One arginine stands out on the face of FliT examined here. It sits beside two glutamates on a helix, so a binder that settles over it has to deal with both signs of charge at once, while the surface nearby turns greasy with leucine and valine. The target is protein FliT from *Chitinimonas taiwanensis*, a member of a family of flagellar chaperones, and the binder is an antibody Fv.

Target, FliT: MAYRDLLLSTQELQTLARQEEWDALLEALPRQQAAQQAIEAAAPNLQQMPAEQREVLVDLLQQVEAANKETMTRIAAWRAEVATILDEIDSTRANAQRLHRAYGA

Starting binder, heavy and light chains: VH: EVKLEESGGGLVQPGGSMKLSCATSGFNFGPRPLDWVRQSPEKGLEWVAEIFGVLLSHATYYAESVKGRFTISRDDSKRRVYLQMNTLRAEDTGIYYCTGFDSDTFSFRYWGQGTLVTVSA VL: DVVMTQTPLSLPVSLGNQASISCRSSQSVLGSNGKNYLHWYLQKPGQSPKLLIYKASNRASGVPDRFSGSGSGTDFTLKISRVEAEDLGVYFCSQNRYFPTTFGSGTKLEIK

This is the structural model for those sequences.
Amino acid sequence: MAYRDLLLSTQELQTLARQEEWDALLEALPRQQAAQQAIEAAAPNLQQMPAEQREVLVDLLQQVEAANKETMTRIAAWRAEVATILDEIDSTRANAQRLHRAYGA
Amino acid sequence: EVKLEESGGGLVQPGGSMKLSCATSGFNFGPRPLDWVRQSPEKGLEWVAEIFGVLLSHATYYAESVKGRFTISRDDSKRRVYLQMNTLRAEDTGIYYCTGFDSDTFSFRYWGQGTLVTVSA
Amino acid sequence: DVVMTQTPLSLPVSLGNQASISCRSSQSVLGSNGKNYLHWYLQKPGQSPKLLIYKASNRASGVPDRFSGSGSGTDFTLKISRVEAEDLGVYFCSQNRYFPTTFGSGTKLEIK
């Protein structure tokens, strides 16, 4: 149950990152966080699970990790783009302040 | 290409301590369970310990013969797994293998070369 | 724990002949999904074990088709149709349907 919620929420984030829907991605983060917290609270005893149940869980967690890795790569690229834009804004402000001091209003 | 390389084995007296290390590369480390398996002439191959990835809070599991004495841990940023062995006994003597669990085969698909641990007075 | 019993413990064979190794588990390793969680490893002299057969009958990548696995539940067999010198070593069966993972004592394949 909680593991499927984790997978679905993780795939939602991955889809939103692929679409560059960053506001929607930020709005979707709490669903993934809630699913992760539910797994931690449940703390299942894997030693009591036979292999057929453990295999399903292992496969699911690998899918989650792969999707998280892609999402984080895309977020890192977006963050770098934003940093470039912010540098351009800071340069524009510094240049405007420079011009203001030089020509004095 | 997957590589696992154990280190830290050697000679130790009964009651002593030793820490084994395993460096890994060439596979997706994060979600992968990692295990220690040992081999001795008397008992053959014997599973020792397993540690899961961060999504399962690095849950750890131990063979009854080593519970309370051995601690498995991992460092995801360095892609390393460790085995801290305390209160060593003669029956802990053997070759210790670091293994990578593979979900496609659901088995120990990747094995290191092993490191020899000798516990002798 | 699930006890894995291999027979024979030593198997002398002439090159080119067939070899057959038996593995029996104390509990069924057949999952409710129809898969047998029984694996075979080969340890060649001076090497670590290598996966040979997984889930009873599937050859691992790079394993020649002269190796075949069969069986279900509690009784399993590994066959080598034409033994070659590179096949010599110790064969281990292992189950991981139930925690903890357990191994057979091994079968040493050697030249007759």

Residues are numbered sequentially along each chain. The arginine is target Arg54, and its acidic neighbors are Glu52 and Glu55. In the starting model, heavy-chain Phe106 lies against Arg54, while light-chain Lys35 and Lys55 form salt bridges with Glu55. Farther along, heavy-chain CDR-H2 covers target Leu46, Leu61 and Val64.

Nothing here is measured: the structures are modelled, and each effect is inferred by comparing the interface scores a structure prediction model gives. Whether any of these designs really binds is unknown. Each design below alters the working design, which changes only when a design is predicted to improve on it.

## Heavy-chain R32I

Q: Arg32 sits in CDR-H1, near target Val58 and Gln62, but makes no steady contact with the target. What happens when R32I replaces this long, charged side chain with a compact, greasy one?

A: Predicted affinity rises, and R32I joins the working design. Ile32 now rests against target Gln62, and neighboring heavy-chain Pro31 also reaches Leu61. A likely reason is that an uncharged side chain sits more easily against this largely uncharged patch than an arginine with no acidic partner.

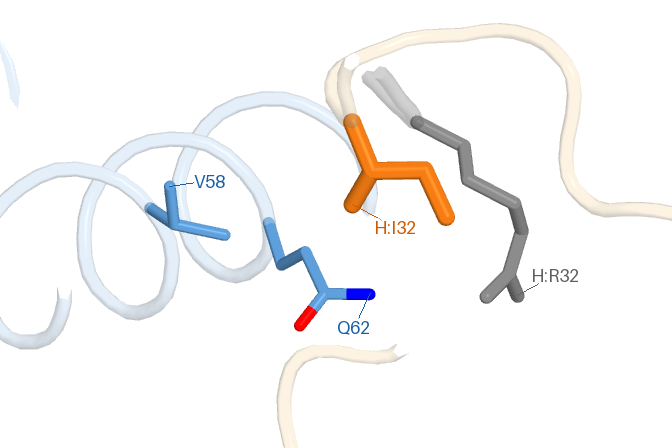
Close-up of heavy-chain R32I near target Val58 and Gln62, with the old side chain in gray, the new one in orange and the target's residues in blue. These views use one predicted model apiece and draw its polar contacts as dashes; the text counts only contacts that most of the models share.

## Heavy-chain S103R

Q: Ser103, in CDR-H3, makes a hydrogen bond to target Gln62. Does S103R, which brings length and positive charge, do more from the same spot?

A: Binding is predicted to stay about the same, so Ser103 remains. Arg103 keeps the hydrogen bond to Gln62, packs against it and adds a salt bridge with target Asp59. The extra contacts look favorable on paper. Perhaps holding a flexible, water-loving side chain in place costs about as much as the new salt bridge returns.

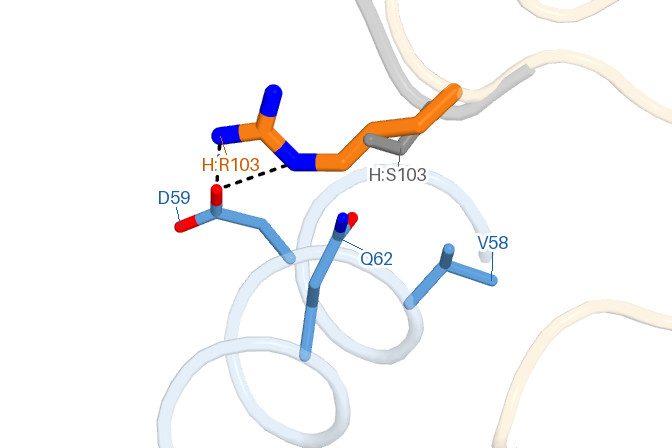
Close-up of heavy-chain S103R with target Val58, Asp59 and Gln62.

## Heavy-chain F106L

Q: Phe106, in CDR-H3, packs against target Ala51, Arg54 and Glu55. Can F106L, still greasy but smaller and no longer aromatic, hold the same ground?

A: This mutation brings a large predicted loss, and the working design keeps Phe106. Leu106 touches only Glu55. Light-chain Lys55 loses its salt bridge with Glu55, and the backbones of light-chain Asn96 and Arg97 lose their hydrogen bonds to Arg54. Some contacts appear in exchange, including a salt bridge from heavy-chain Glu50 to Arg54, but they don't make up the difference. Leucine probably lacks the broad, flat ring needed to cover this spot.

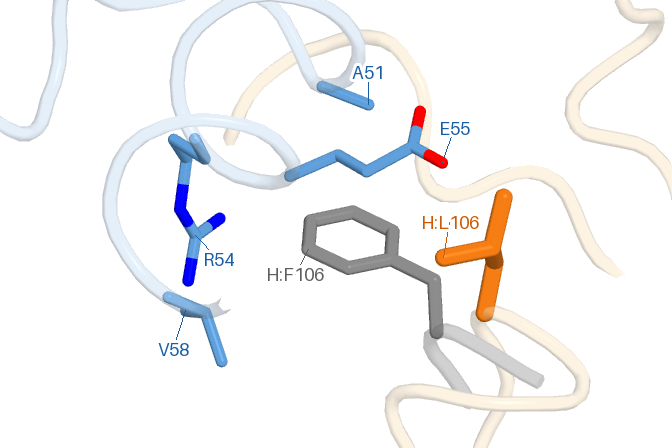
Close-up of heavy-chain F106L with target Ala51, Arg54, Glu55 and Val58.

## Heavy-chain F52I + F106Y with light-chain F99V

Q: Three aromatic residues change together. Heavy-chain Phe52, in CDR-H2, packs on target Leu46; heavy-chain Phe106 covers Ala51, Arg54 and Glu55; light-chain Phe99, in CDR-L3, packs on Gln47. How does the interface fare with isoleucine, tyrosine and valine in their places?

A: The trio is predicted to weaken binding, and none of it is kept. Yet the contacts hardly suffer: Ile52 still meets Leu46, Val99 still meets Gln47, and Tyr106 keeps its three partners and gains a hydrogen bond to Arg54. The contact list therefore doesn't explain the drop. Two of the new side chains are smaller, which may matter, but the design cannot say which mutation is responsible.

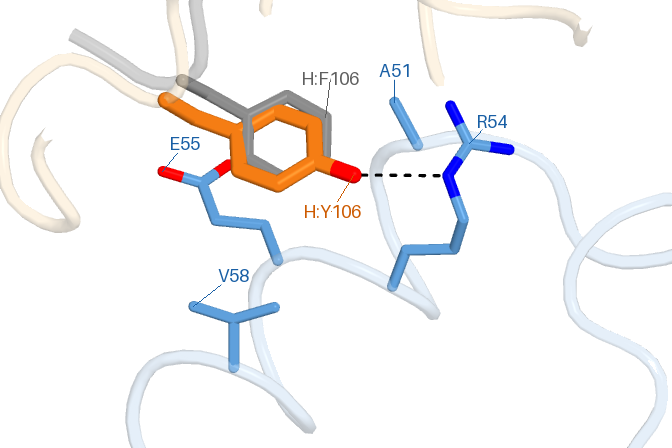
Close-up of heavy-chain F106Y with target Ala51, Arg54, Glu55 and Val58.

## Heavy-chain S103G

Q: Ser103 is back, with its hydrogen bond to target Gln62. What is that bond worth if S103G removes the side chain altogether?

A: Very little, by this prediction: affinity is essentially level, and the working design stands. Gly103 only grazes Glu55, Val58 and Gln62. Since both a bare glycine and a long arginine come out even with serine here, the position seems tolerant, and its polar contact is probably a minor one.

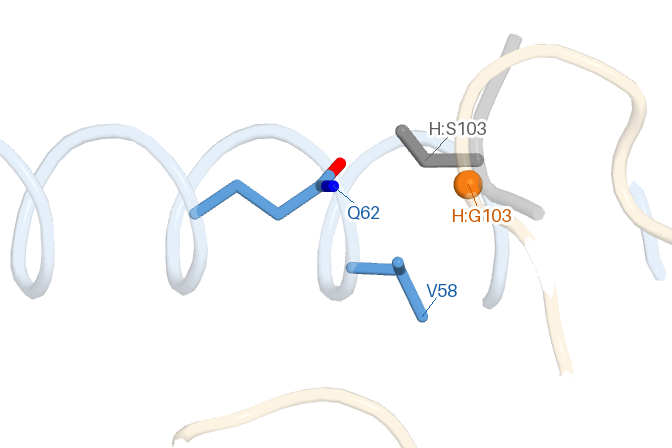
Close-up of heavy-chain S103G with target Val58 and Gln62.

## Heavy-chain N28K

Q: Asn28 lies at the edge of CDR-H1 and has no steady contact with the target. Does N28K, a longer side chain with a positive charge, find a partner?

A: No partner appears, and predicted affinity is unchanged, so Asn28 stays. Lys28 is as detached from the target as the residue it replaces. The simplest reading is that a charge with nothing to pair with has little to offer.

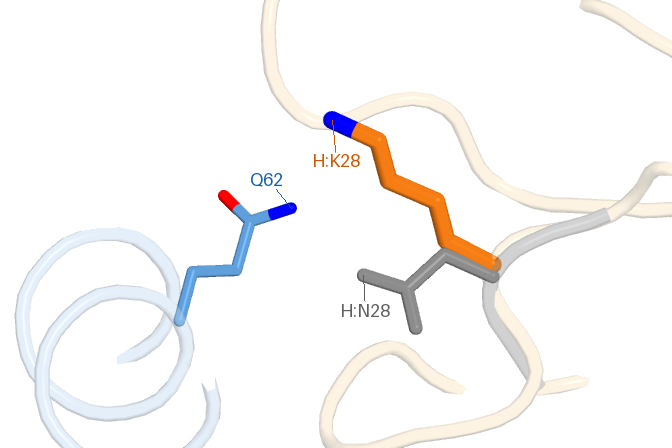
Close-up of heavy-chain N28K with target Gln62.

## Heavy-chain L55F + F106V with light-chain R97W

Q: This design alters three contact points. Heavy-chain Leu55, in CDR-H2, packs on target Leu61 and Val64, and its backbone hydrogen-bonds to Gln36. Heavy-chain Phe106 covers Ala51, Arg54 and Glu55. Light-chain Arg97, in CDR-L3, packs on Ala51, forms a salt bridge with Glu52 and uses its backbone to bond Ala51 and Arg54. Can phenylalanine, valine and tryptophan take over?

A: Predicted binding falls sharply, and the working design is unchanged. The model doesn't settle on a trustworthy arrangement of the complex, so there are no new contacts to interpret. Valine at 106 is smaller still than the leucine that did badly alone, which makes it a reasonable suspect, but the other two mutations can't be cleared.

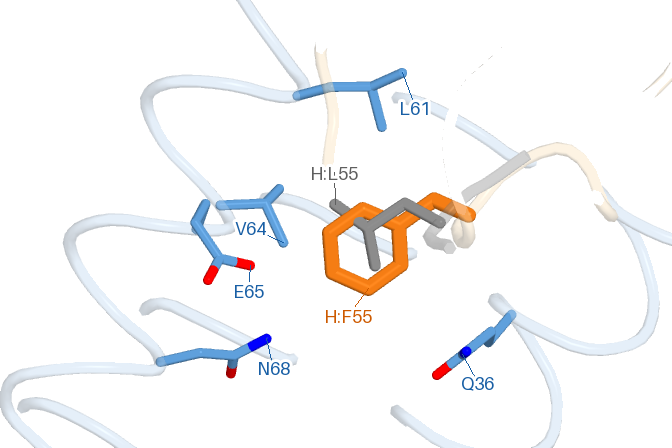
Close-up of heavy-chain L55F with target Gln36, Leu61, Val64, Glu65 and Asn68.

## Heavy-chain P31K

Q: Pro31, in CDR-H1, packs on target Leu61, Gln62 and Glu65. With an acidic residue so close, does P31K gain from a positive charge?

A: Predicted affinity falls, and Pro31 stays. Lys31 lies against Glu65, but the model shows no salt bridge, and contact with Leu61 and Gln62 is gone. Heavy-chain Ile32 also lets go of Gln62, and the Leu55 backbone loses its hydrogen bond to Gln36. Light-chain Phe99 picks up Leu46 and Arg54, which doesn't compensate. The likely cost is swapping a compact, nonpolar residue for a charged one that finds no firm partner.

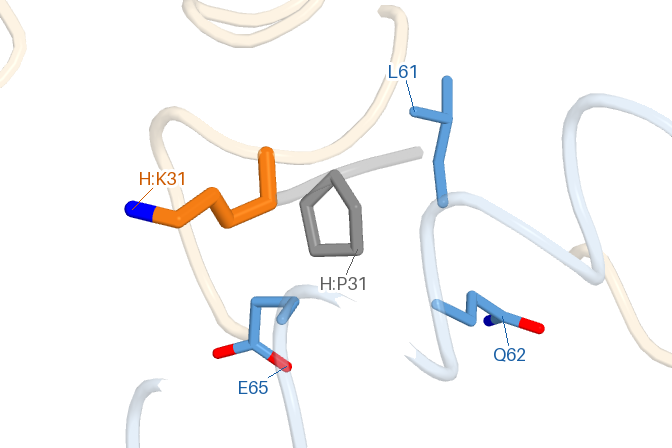
Close-up of heavy-chain P31K with target Leu61, Gln62 and Glu65.

## Heavy-chain F52W

Q: Phe52, in CDR-H2, touches only target Leu46. What does F52W, a larger aromatic side chain, do at the same place?

A: It is predicted to strengthen binding, and Trp52 enters the working design. The new side chain packs on Leu46, Val58 and Leu61, and heavy-chain Tyr61 hydrogen-bonds to the backbone of Leu46. Tryptophan's greater nonpolar surface probably suits this cluster of greasy residues.

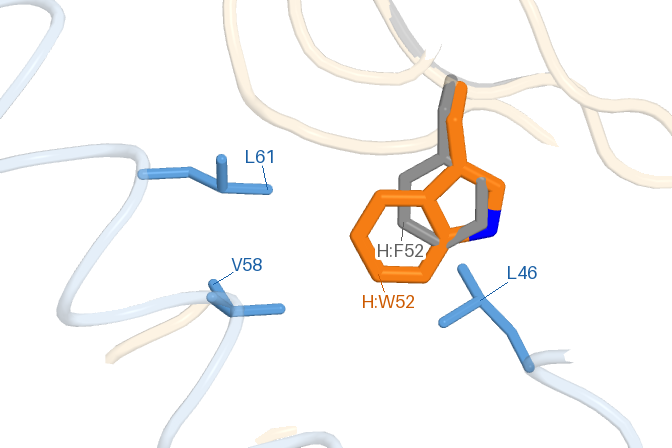
Close-up of heavy-chain F52W with target Leu46, Val58 and Leu61.

## Heavy-chain W52R + S103G + F106V

Q: Three heavy-chain positions move together. Trp52 packs on target Leu46, Val58 and Leu61; Ser103 hydrogen-bonds to Gln62; Phe106 covers Ala51, Arg54 and Glu55. What remains with arginine, glycine and valine there?

A: The result is a large predicted loss, and all three are dropped. The model has no dependable placement for this design, so its contacts can't be read. S103G made no difference alone in an earlier background, which points suspicion toward the other two. Putting a charge among leucines and valine, and shrinking the ring at 106, are both plausible causes that this design can't separate.

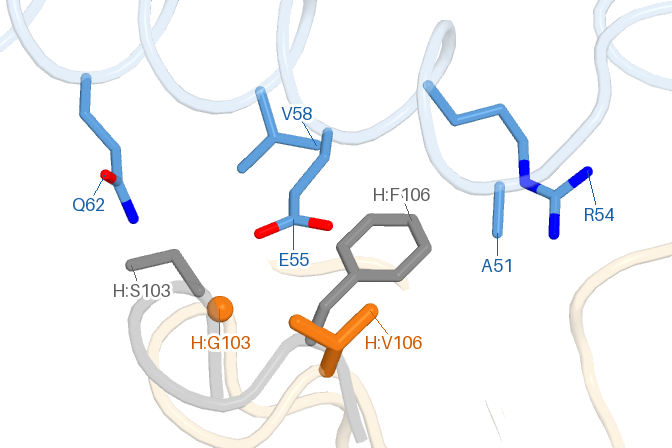
Close-up of heavy-chain F106V and S103G with target Ala51, Arg54, Glu55, Val58 and Gln62.

## Heavy-chain F29L + L56A with light-chain R97Y

Q: Heavy-chain Phe29, in CDR-H1, has no steady target contact, while heavy-chain Leu56, in CDR-H2, packs on target Tyr3 and Leu61. Light-chain Arg97 packs on Ala51, pairs with Glu52 and bonds Ala51 and Arg54 through its backbone. Does the interface tolerate leucine, alanine and tyrosine at these positions?

A: It appears to, since predicted affinity holds steady; the working design is left as it was. Ala56 has only light contact with the target, and Leu29 has none that is steady. Tyr97 packs on Ala51 and Glu52 and hydrogen-bonds to Glu52, so it replaces part of what the arginine did. Small gains and losses may be cancelling out among the three.

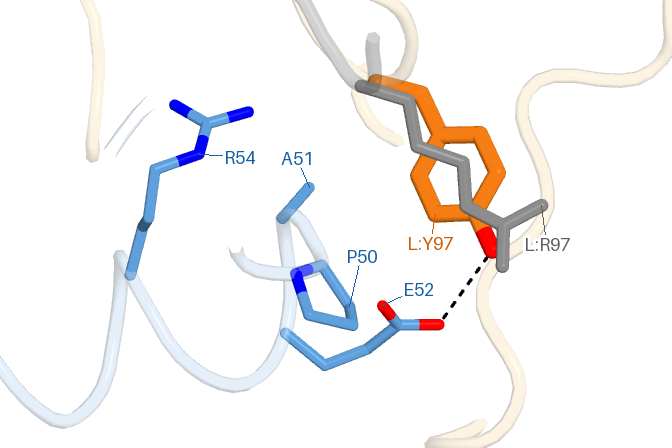
Close-up of light-chain R97Y with target Pro50, Ala51, Glu52 and Arg54.

## Heavy-chain L55W + L56A with light-chain F99N

Q: Heavy-chain Leu55 packs on target Leu61 and Val64, with a backbone hydrogen bond to Gln36. Its neighbor Leu56 meets Tyr3 and Leu61, and light-chain Phe99 packs on Gln47. What follows from one much larger side chain, one much smaller and one more polar?

A: The combination brings a predicted gain, and all three mutations enter the working design. Trp55 packs on Leu6, Gln36, Val64, Glu65 and Asn68 and hydrogen-bonds to Glu65. Ala56 makes only slight contact, while Asn99 still packs on Gln47 and adds a hydrogen bond to its backbone. The broad reach of Trp55 is the most visible change and may well contribute most, but the three arrive together and the credit can't be divided.

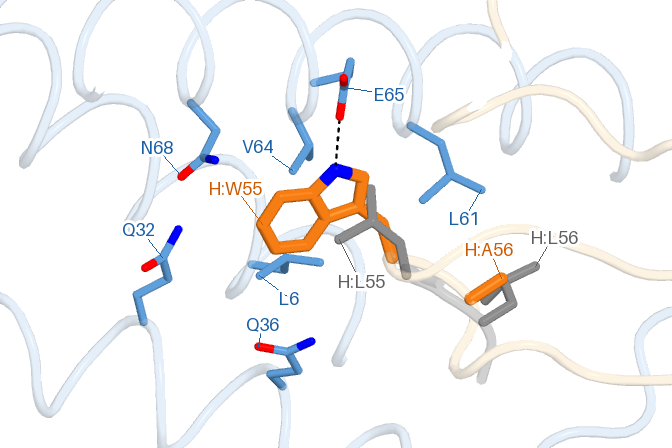
Close-up of heavy-chain L55W and L56A with target Leu6, Gln32, Gln36, Leu61, Val64, Glu65 and Asn68.

## Heavy-chain W55L with light-chain R97Y + N99F

Q: Two of the newest residues revert here, and a third position changes. Heavy-chain Trp55 spans target Leu6 to Asn68, light-chain Asn99 bonds the Gln47 backbone, and light-chain Arg97 holds Ala51, Glu52 and Arg54. Are leucine, phenylalanine and tyrosine an even trade?

A: Predicted affinity drops, and the working design keeps its residues. Leu55 reaches only Leu61 and Val64, Phe99 packs on Gln47 without the hydrogen bond, and Tyr97 keeps Ala51 and Glu52. Losing Trp55's wide contact is a likely part of the cost, though the three mutations remain tangled together.

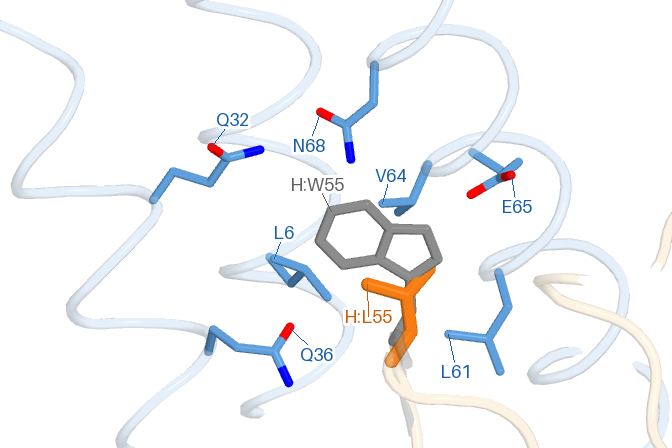
Close-up of heavy-chain W55L with target Leu6, Gln32, Gln36, Leu61, Val64, Glu65 and Asn68.

## Heavy-chain F101L

Q: Phe101 belongs to CDR-H3 but makes no steady contact with the target. Does its ring matter, or will F101L serve?

A: Leucine serves about equally well in the prediction, and Phe101 is retained. Leu101 just brushes target Arg54. Nearby, heavy-chain Pro33 gains contact with Val58 while Ile32 loses Gln62. With so little contact before or after, a flat result is unsurprising.

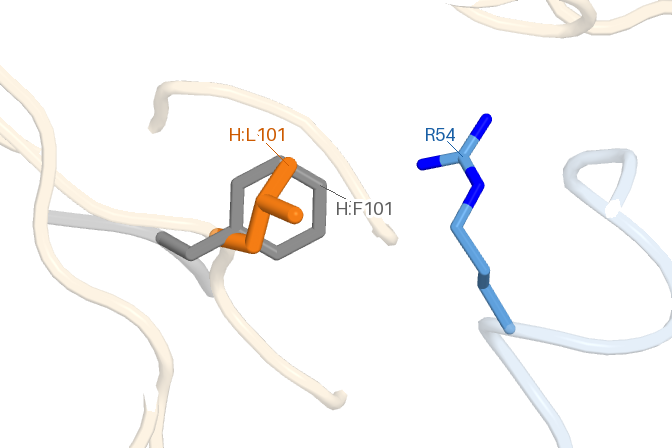
Close-up of heavy-chain F101L with target Arg54.

## Heavy-chain F29L + P33I + F101L

Q: Phe29 and Phe101 have no steady target contact, and Pro33, in CDR-H1, only skims target Val58. Can all three change at once without disturbing their neighbors?

A: The neighbors do shift, yet predicted binding is about even, and the working design stays put. Leu29 now packs on Glu65 and Ala66, and the Asn28 backbone hydrogen-bonds to Lys69. Ile32 reaches Leu61, while Pro31 gives up Leu61, Gln62 and Glu65. The new contacts seem to offset the lost ones.

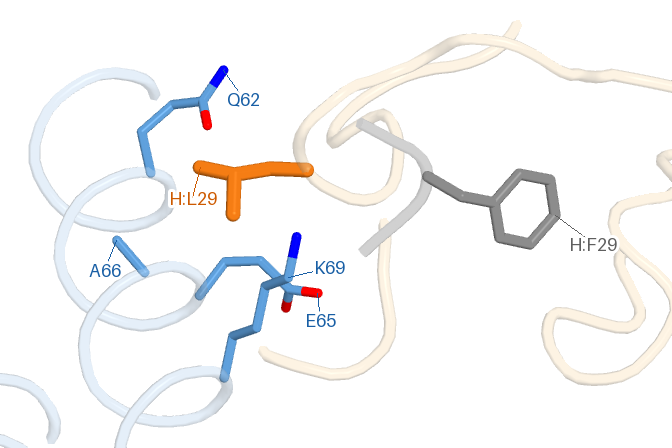
Close-up of heavy-chain F29L, with the old binder laid onto the new pose, and target Gln62, Glu65, Ala66 and Lys69.

## Light-chain R97Y

Q: R97Y has appeared only in company so far. Arg97 has a salt bridge with target Glu52, packing on Ala51 and backbone hydrogen bonds to Ala51 and Arg54. What does the mutation do alone?

A: It leaves predicted affinity about where it was, and Arg97 stays. Tyr97 packs on Ala51 and Glu52 and hydrogen-bonds to Glu52. Heavy-chain Phe106 loses its contact with Ala51, and light-chain Tyr37 its packing on Glu52. Tyrosine can be both greasy and polar, which may be why it stands in for arginine here.

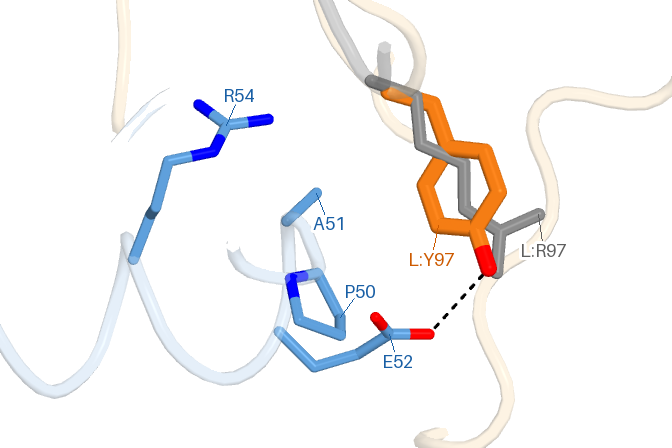
Close-up of light-chain R97Y with target Pro50, Ala51, Glu52 and Arg54.

## Heavy-chain L34F

Q: Leu34, in CDR-H1, makes no steady target contact. Does the larger ring of L34F change the interface from a distance?

A: Only in its details: predicted affinity is flat, and Leu34 remains. Phe34 doesn't meet the target either. Heavy-chain Ser57 gains a hydrogen bond to Gln36, while Pro31 loses Leu61 and Ile32 loses Gln62. These modest shifts may simply balance.

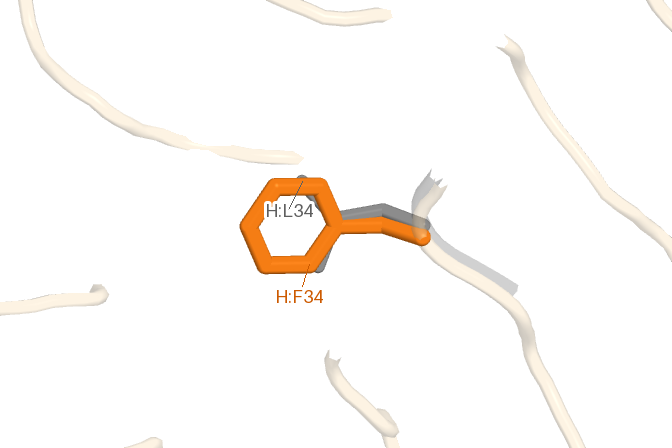
Close-up of heavy-chain L34F, with no target residue close enough to be drawn.

## Light-chain Y37F

Q: Tyr37, in CDR-L1, packs on target Ala51 and Glu52 and hydrogen-bonds to Glu55. Y37F keeps the ring but removes the hydroxyl. Is the hydrogen bond essential?

A: Apparently not, as the prediction shows no real change; Tyr37 stays in the working design. Phe37 still packs on Ala51 and Glu52. The ring probably does most of the work, and Glu55 still has its salt bridges with light-chain Lys35 and Lys55.

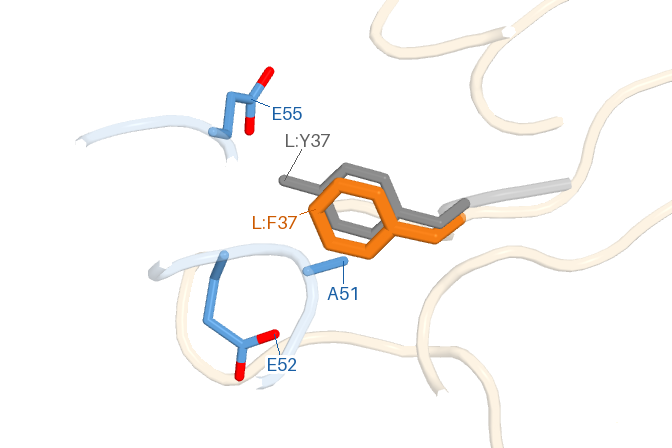
Close-up of light-chain Y37F with target Ala51, Glu52 and Glu55.

## The final design

The best design overall carries heavy-chain R32I + F52W + L55W + L56A and light-chain F99N. Its predicted affinity is far above that of the starting binder, and its modelled interface is a confident one.

Final binder, heavy and light chains: VH: EVKLEESGGGLVQPGGSMKLSCATSGFNFGPIPLDWVRQSPEKGLEWVAEIWGVWASHATYYAESVKGRFTISRDDSKRRVYLQMNTLRAEDTGIYYCTGFDSDTFSFRYWGQGTLVTVSA VL: DVVMTQTPLSLPVSLGNQASISCRSSQSVLGSNGKNYLHWYLQKPGQSPKLLIYKASNRASGVPDRFSGSGSGTDFTLKISRVEAEDLGVYFCSQNRYNPTTFGSGTKLEIK

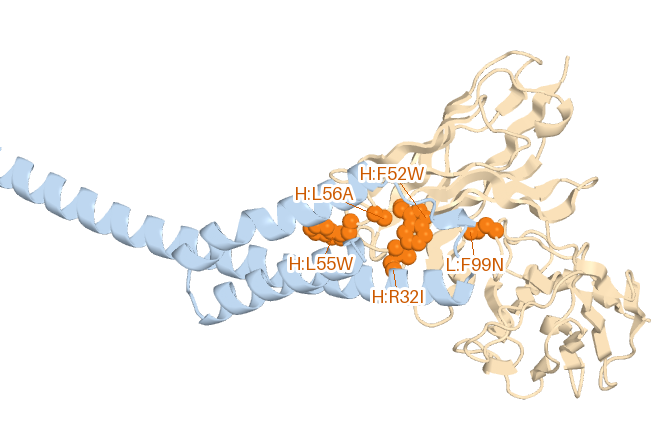
The whole final complex, with the target in pale blue, the binder in pale orange and the side chains that differ from the start as orange spheres.

## What this target wants from a binder

The predictions favor broad aromatic side chains from CDR-H2 over the greasy surface of FliT. At heavy-chain 52, tryptophan improves on phenylalanine by itself, covering Leu46, Val58 and Leu61. At 55, tryptophan also looks favorable, spanning Leu6 to Asn68, though it was only ever tested alongside other mutations.

Heavy-chain 106 calls for phenylalanine over Ala51, Arg54 and Glu55. Leucine alone is costly there, and no design with tyrosine or valine at that position does well, although those came in groups. CDR-H1 favors compact, nonpolar residues: proline at 31 over lysine, and isoleucine at 32 over arginine.

On the light chain, Lys35 and Lys55 are modelled as partners for Glu55, though neither was varied. Position 97 accepts arginine or tyrosine beside Glu52, and position 37 seems to need its ring more than its hydroxyl. Asparagine at 99 is promising against Gln47, but its share of the gain is unproven.

What to avoid is shrinking the ring at 106, or adding charge merely because an opposite charge is nearby. Lysine at 31 weakens predicted binding despite Glu65, and arginine at 103 gains nothing overall from Asp59. Heavy-chain 103 itself is forgiving, so the predictions favor spending effort on the large nonpolar contacts first.